# Tuning a minibinder against Ropporin-1-like protein

The target was Ropporin-1-like protein, a vertebrate protein, possibly represented here by just one domain. Its site combined leucine-bearing helices with neighbouring loops and several aspartates.

Target sequence: MNAATQRTDTGLSPGLLKTLHKQLSPRETCSKEEVQKKWKGLCLPVDQLESLLSLGSFGSDIDWMEFFSLGCSALGGTLVSSLKFACEILTEDEEGGAARIPFDTFVKLYTYLAHLDGDMPQQHIDNFLSSLQLQVNKQNGMIQVSNFYISRK

Starting 92-residue helical binder: MSALLKFIKSLLKAVRKEGPKNDKDARKFKLQLIRFEVRIFNAKSEKEEEKREEILEIMEELKRVIKRHRDKFPDFLDKFEKELDELIKEFQ

Computed backbone of the complex, before any changes:
């Protein structure tokens, strides 16, 4: 077994974030202790968790979608890439490339990610999200994931 | 690889300790550093030449990120910038 396959250093990956999401997403909030326990259970570095938590205003209770968004941002590197990771995890059972998520979920994701990557004023975020309303109405409150990150080229 | 991870972790710790709290520029810098750390962990190509090139690219990108933040954090970033130059030289 070579050094590339057996390292003591581990870090967040798309697969590990997906696993954390499955373990922690049953409700809107989870305790900080529960997140720490699951993080350590996946052999992820504690100092990396503390760095991620330092990016938000987390108390003893953690808004899961906010933390999930931080993980996606760490994996993605841009607003568009981060949304792609988030949507891929949320729609793992996609069919025909037309995966959709509820618009309310997209609003939360986009708002968190836009605040992380820039000083985008809330008004600009609201204007963008409002611009999607016609498409959302045609799709019964859903938004097609691929349309978003393709249109942001 | 291990030396680059140690460098990034040290720089993250310094930004958390020495940087202003609730500052958007400090938060952006920390996020960029975390992204580099995550990329290093995920840079596990089985082809040694591709892995080496990816790590060197990360180092050069990190150097540019540090330069962009120098105006906000000048006192301690000089030390880290010099240390990164030495890591790049040793790596090739």

All structures and binding effects below came from prediction, and none was measured. Each mutant was built on the best design so far and compared with it. Swapped residues always belong to the binder.

## The second helix and its neighbours

The first mutant was Arg27→Val/Val38→Leu/Asn42→Leu. Arg27 had rested on target Leu55 and Val38 on target Leu75, while Asn42 hydrogen-bonded to the backbone of target Leu12 and touched Ser13. Computed binding went down sharply. The binder adopted a different pose: Val27 kept Leu55, but Leu38 met target Leu79, Tyr110, Leu113, Ala114 and Met120, and Leu42 met His124. The added hydrophobic surface may have favored another patch without giving a good overall fit.

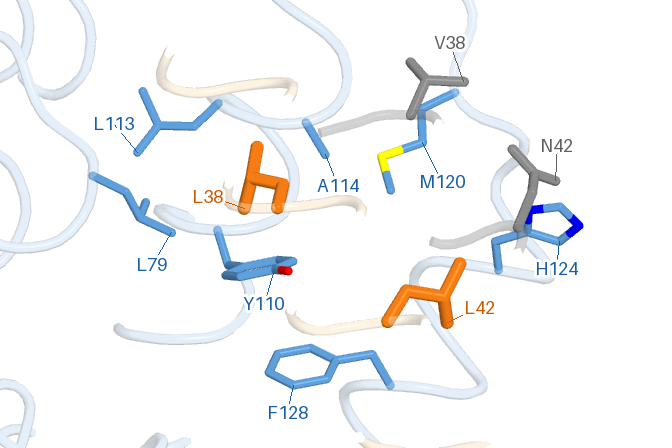
Val38→Leu and Asn42→Leu near target Leu79, Tyr110 and His124, with the old binder laid onto the new pose (old side chains gray, new orange, target blue). In every panel, a dashed line is a polar contact in that particular model; the text follows the consensus of the predictions, so the two can differ.

Next came Leu5→Glu/Arg35→Tyr/Val38→Lys. Leu5 had grazed target Asp9, and Val38 sat on Leu75. Arg35 had hydrogen-bonded to target Ser73 and the backbones of Ser73 and Gly77, packed on Ala74 and salt-bridged Asp117. This mutant was far inferior by the score, with no reliable pose. Tyrosine cannot reproduce arginine's fan of hydrogen-bond donors, and lysine brought charge to a hydrophobic contact, so either could have contributed.

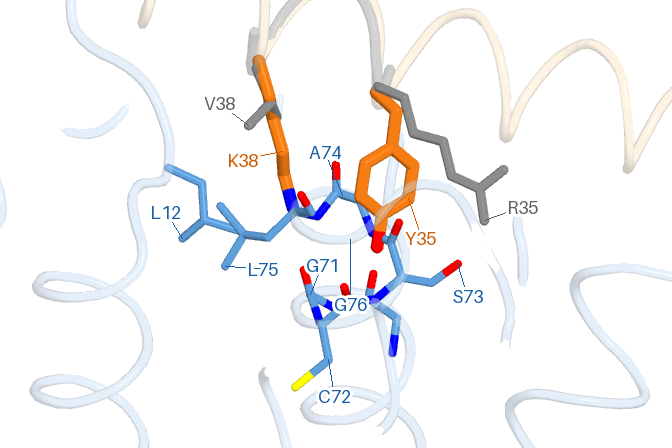
Arg35→Tyr and Val38→Lys, overlaid on the earlier pose near target Ser73, Ala74 and Leu75.

Ile34→Asp/Val38→Ser/Asn42→Gln changed the isoleucine lying across target Ser51, Leu52 and Leu55, the valine on Leu75 and the asparagine at the Leu12 backbone. The modelled interface deteriorated badly, and the binder could not be placed with confidence. Putting small polar groups against the target's leucines probably cost packing and made water harder to shed.

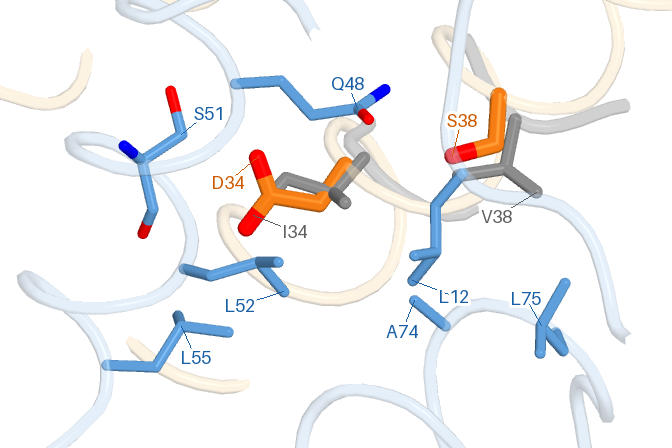
Ile34→Asp and Val38→Ser, overlaid on the earlier pose by target Leu52, Leu55 and Leu75.

In Arg16→His/Phe41→Tyr, the arginine had hydrogen-bonded to target Ser51, and the phenylalanine had covered target Asp9, Thr10, Gly11 and Pro45. The mutant was predicted to bind more tightly and became the best design so far, carrying both swaps forward. Tyr41 kept the same partners, His16 only brushed target Ser54, and binder Leu31 lost touch with target Ser73. A hydroxyl might suit that polar loop, but the contacts did not explain the gain.

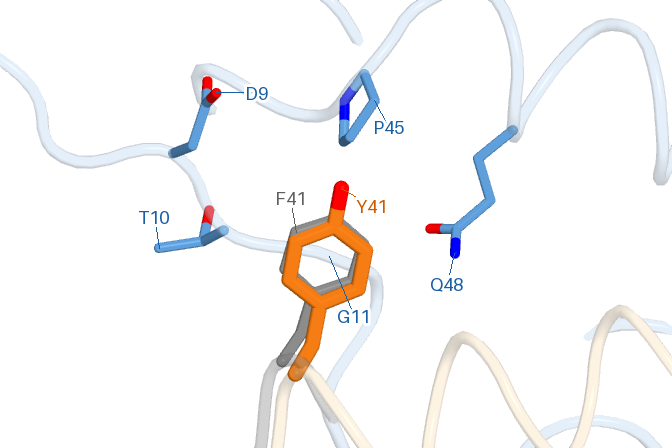
Phe41→Tyr against target Asp9, Thr10, Gly11 and Pro45.

## Around target Asp47, Ser51 and Leu55

Asn22→Gly/Lys30→Met altered a loop residue with no steady target contact and a lysine lying on target Leu55. Computed binding went down. Met30 still packed there and Gly22 remained uninvolved, while binder Asn42 lost target Ser13. Removing a positive charge near an acidic site, or loosening the loop, might have been responsible.

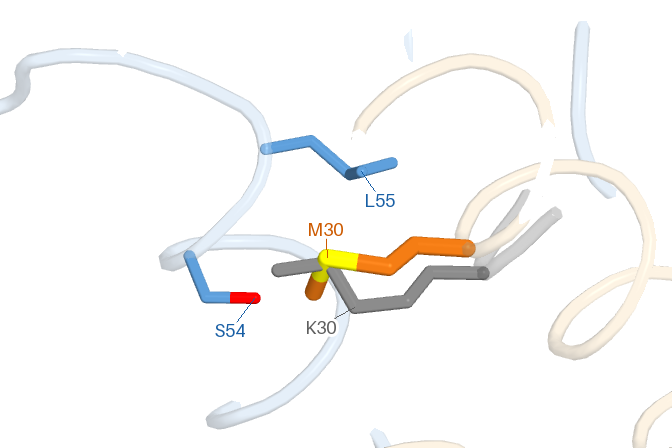
Lys30→Met beside target Ser54 and Leu55.

Leu12→His/Glu37→Ala replaced a leucine that skimmed target Ser51 and a glutamate near the like charge of target Asp47. The result was predicted to bind much more weakly. His12 packed on Ser51 and Ala37 grazed target Gln48, while binder Asn42 gained a hydrogen bond to the target's Gly11 backbone and lost Ser13. Any relief of repulsion was apparently outweighed, perhaps because binder Leu12 had supported the binder's own helix packing.

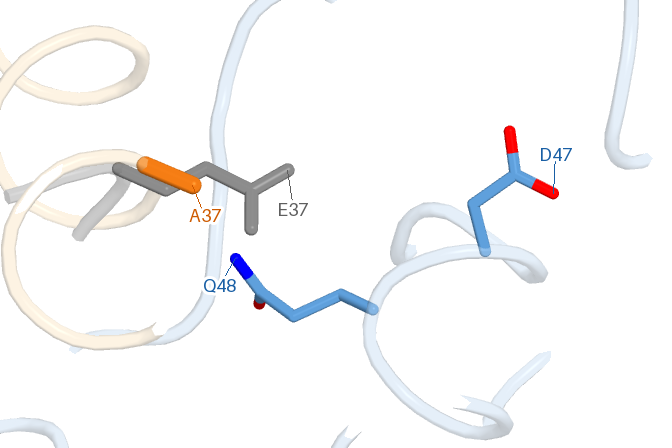
Glu37→Ala near target Asp47 and Gln48.

With Val38→Thr/Glu50→Ala, the valine had been on target Leu75 and the glutamate had no steady partner. The modelled interface deteriorated. Thr38 packed on target Ala74 and Leu75 and hydrogen-bonded to Gln48. Binder Glu37 gained a bond to target Ser51 and Tyr41 reached Gln48, though Asn42 lost Ser13. The new bonds may not have repaid the cost of burying a hydroxyl, although the distant swap could also have mattered.

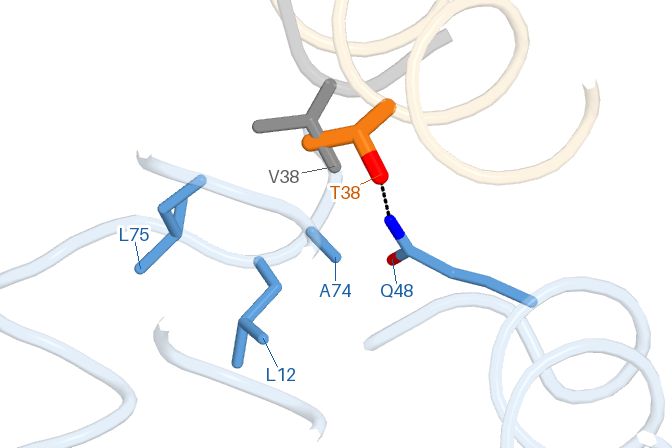
Val38→Thr among target Gln48, Ala74 and Leu75.

Lys30→Ile/Pro74→Gly paired the lysine on target Leu55 with a fourth-helix proline that had no steady target contact. Computed binding stayed about level, and the swaps were not kept. Ile30 still met Leu55, and Gly74 stayed clear of the target. This suggested that position 30 did not strictly need its charge.

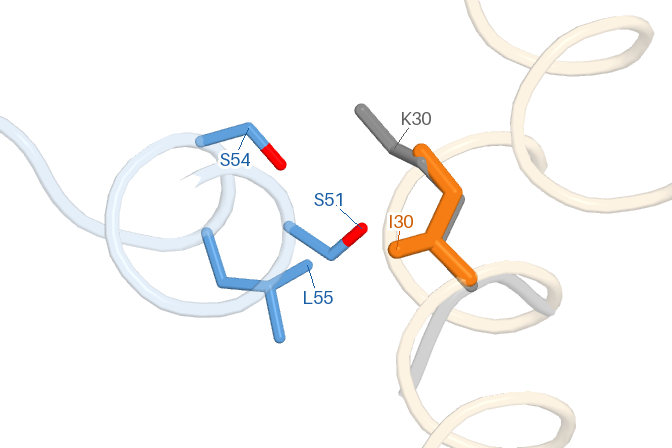
Lys30→Ile near target Ser51, Ser54 and Leu55.

Lys9→Arg/Tyr41→Phe changed the salt-bridge partner of target Asp47 and the ring over target Asp9, Thr10, Gly11 and Pro45. It was inferior by the score. Arg9 kept the bridge and packed on Asp47, Phe41 retained its partners, and binder Glu37 no longer sat close to Asp47. These contacts offered no clear reason. The result fit a preference for Tyr41, but Arg9 could equally have been the cause.

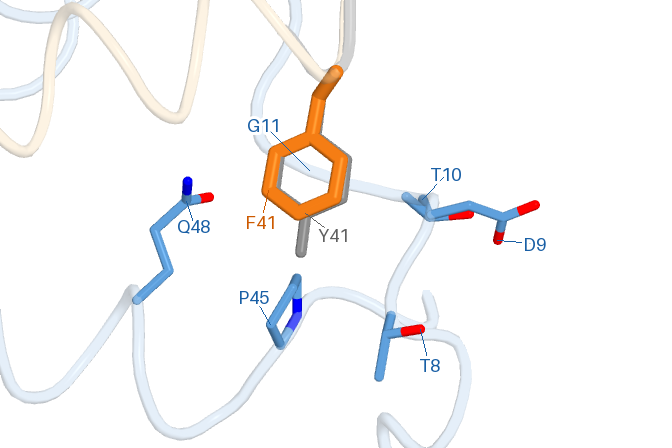
Tyr41→Phe over target Asp9, Thr10, Gly11 and Pro45.

Leu12→Ala/Glu37→Gln returned to the leucine at the edge of target Ser51 and the glutamate near Asp47. Computed binding dropped steeply. Ala12 had no steady target contact, Gln37 just reached target Gln48, and binder Asn42 lost Ser13. Shrinking the leucine may have left a gap between the binder's helices.

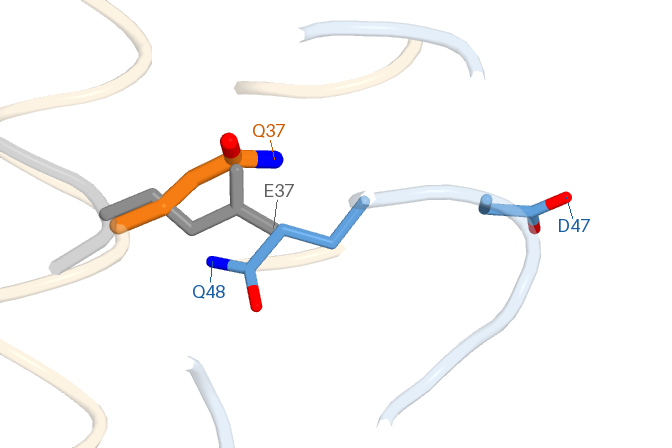
Glu37→Gln beside target Asp47 and Gln48.

## The first helix and the hydrophobic face

Leu12→Arg/Leu31→Ile/Tyr41→Phe changed the light contact with target Ser51, the leucine spanning target Leu55 and Leu116, and the ring on the target's N-terminal loop. The mutant was predicted to bind far more weakly. Arg12 hydrogen-bonded to Ser51, Ile31 traded Leu116 for target Ala74, Phe41 lost Asp9, and binder Asn42 lost Ser13. One new hydrogen bond apparently could not offset the altered packing.

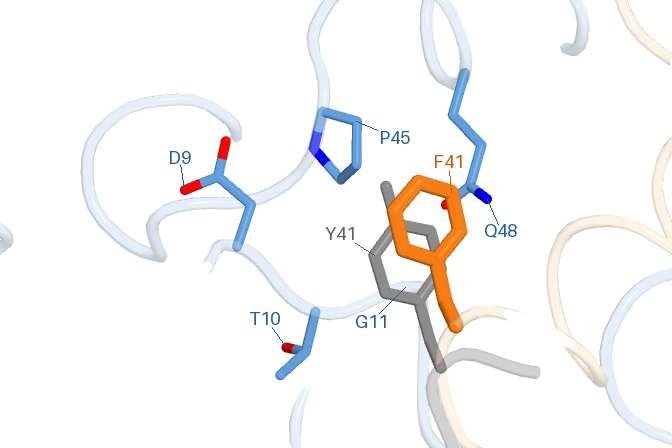
Tyr41→Phe near target Asp9, Thr10, Gly11, Pro45 and Gln48.

In Leu12→Glu/Val38→Gly/Tyr41→Phe, the old residues had met target Ser51, Leu75 and the N-terminal loop, respectively. The modelled interface deteriorated greatly, and the pose shifted. Glu12 skimmed Ser51, Gly38 only brushed the target's Ala74 to Gly77 stretch, and Phe41 kept just Thr10. Binder Lys9 lost its salt bridge, and Ile34 left target Ser51 and Leu52 while gaining Ala74. Binder Arg35 and Arg39 picked up target Asp117 and Gly77. Glycine, with no side chain and a poor fit to helices, may have allowed the slide.

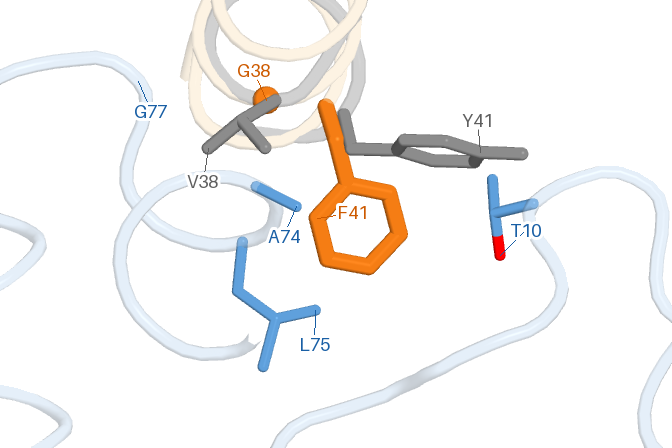
Tyr41→Phe and Val38→Gly near target Thr10, Ala74, Leu75 and Gly77, with the old binder laid onto the new pose.

Arg27→Gln/Leu31→Glu/Val38→Ile involved two residues on target Leu55, with Leu31 also touching Leu116, plus the valine on Leu75. Computed binding fell a long way, and no dependable pose emerged. A carboxylate between two leucines, near target Asp117, was a plausible cause, though it was not tested alone.

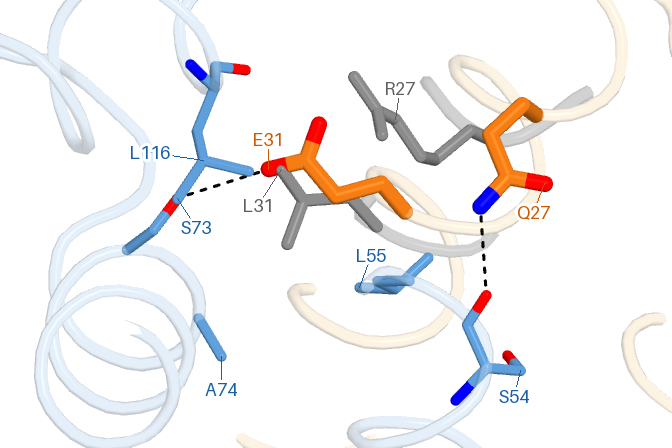
Leu31→Glu and Arg27→Gln near target Ser54, Leu55 and Leu116.

## Polar contacts and helix surfaces

Glu37→Gln/Asn42→Gln/Glu49→Lys changed the glutamate near target Asp47, the asparagine holding target Leu12 and Ser13, and a residue with no steady partner. This combination was inferior by the score. Gln37 hydrogen-bonded to target Ser51 and binder Val38 gained Ala74, but Gln42 merely grazed target Thr10 and Leu12, and Lys49 stayed uninvolved. The longer amide may have fitted the loop poorly. The drop was smaller than when Gln37 accompanied Ala12, hinting that binder position 12 had mattered there.

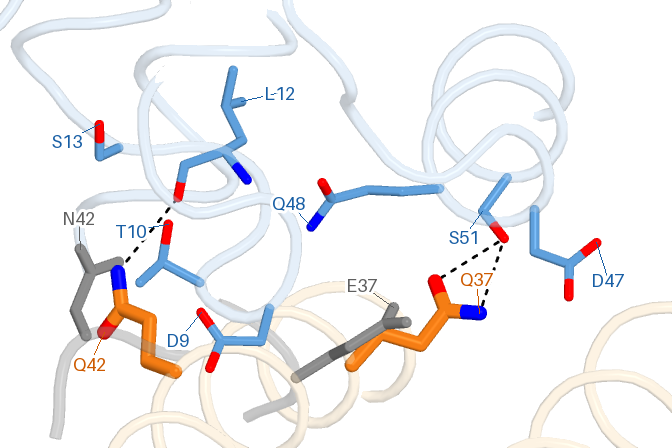
Asn42→Gln and Glu37→Gln near target Thr10, Leu12, Asp47 and Ser51.

Leu31→Arg/Glu37→Gly replaced the leucine on target Leu55 and Leu116 and the glutamate beside Asp47. Predicted binding was much weaker, with no trustworthy placement. Both charges had now fared poorly at position 31, suggesting a need for nonpolar packing, although Gly37 could also have weakened the helix.

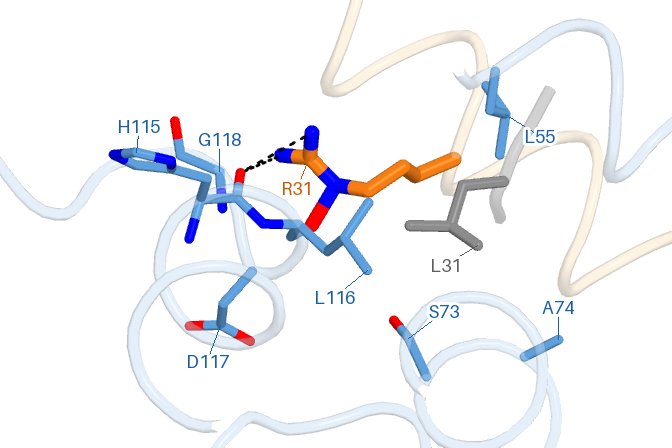
Leu31→Arg near target Leu55, Leu116 and Asp117.

For Lys30→Gln/Arg35→Lys, the lysine had lain on target Leu55, while the arginine bonded to target Ser73 and Gly77 and packed on Ala74. Computed binding went down heavily. Gln30 kept Leu55, and Lys35 kept Ala74 and Gly77 but lost the Ser73 bonds. Binder Asn42 also lost both its partners. Positive charge alone probably could not replace arginine's ability to bond in several directions.

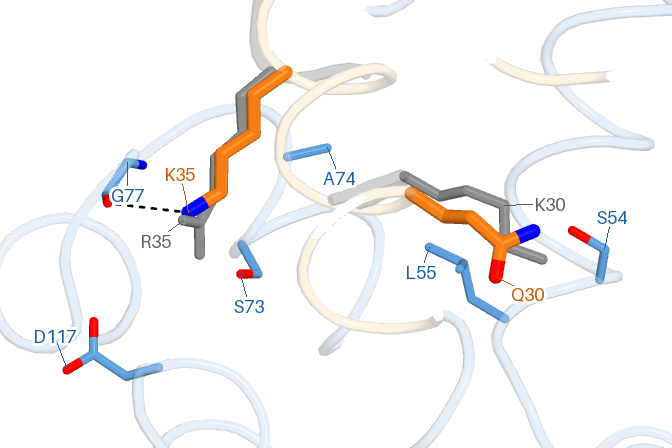
Arg35→Lys and Lys30→Gln near target Leu55, Ser73, Ala74 and Gly77.

Leu12→Ile/Ala14→Ser/Lys44→Leu changed the leucine skimming target Ser51 and two residues without steady target contacts. The modelled interface improved, and all three swaps were kept. Ile12 still only skimmed Ser51, and the other two stayed off the target. Binder Lys28 gained target Gly118, while Leu31 lost Leu116 and Asn42 lost both partners. The contacts did not account for the gain, which may have come from subtle changes within the binder.

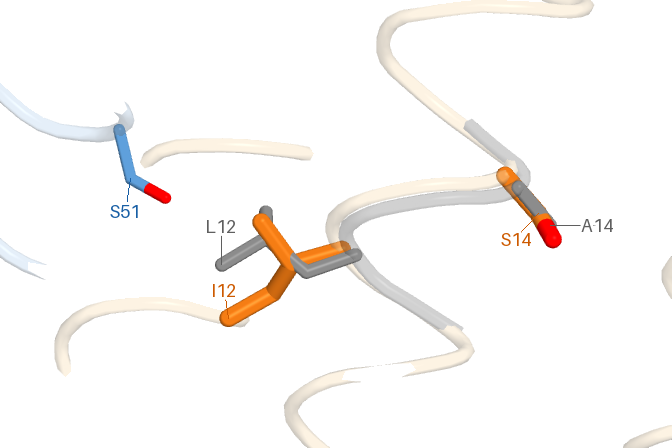
Leu12→Ile and Ala14→Ser, shown with target Ser51.

## What the target wants

That last mutant was the best overall. It carried Leu12→Ile/Ala14→Ser/Arg16→His/Phe41→Tyr/Lys44→Leu and was predicted to bind far more tightly than the start, with a confidently modelled interface.

Final sequence: MSALLKFIKSLIKSVHKEGPKNDKDARKFKLQLIRFEVRIYNALSEKEEEKREEILEIMEELKRVIKRHRDKFPDFLDKFEKELDELIKEFQ

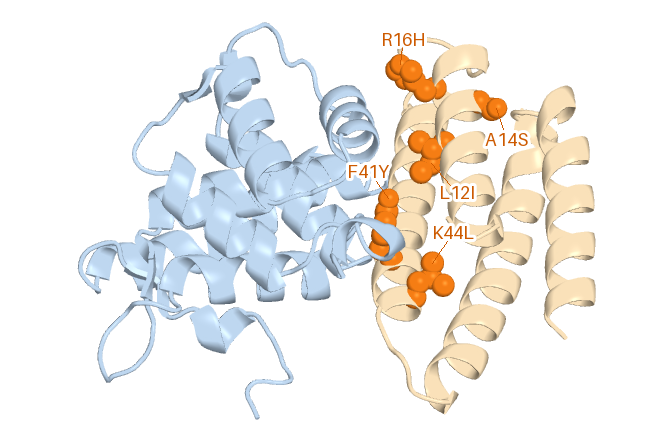
The final complex, with the target pale blue, the binder pale orange and side chains that differ from the start as orange spheres.

Every swap came in combination, so preferences at single positions remain inferences. The predictions favored a nonpolar stripe on the binder's second helix, with Leu31 on target Leu55, Ile34 across Ser51, Leu52 and Leu55, and valine at 38, which originally met Leu75. They also favored Arg35 bonding to target Ser73 and Gly77, and an aromatic ring at 41, possibly best as tyrosine, over Asp9, Thr10, Gly11 and Pro45.

At the rim of the final model, binder Lys9 and Lys28 paired with target Asp47 and Asp119. Binder Arg27 and Lys30 flanked target Leu55, with Lys30 also bonding to Ser54. Binder position 12 did best with leucine or isoleucine, despite hardly touching the target.

The predictions argued against charged or polar residues in the stripe, against replacing Arg35, and against small or polar residues at 12. No mutant that removed Glu37 came out ahead, despite its closeness to target Asp47, and extra hydrogen bonds were no guarantee of better computed binding.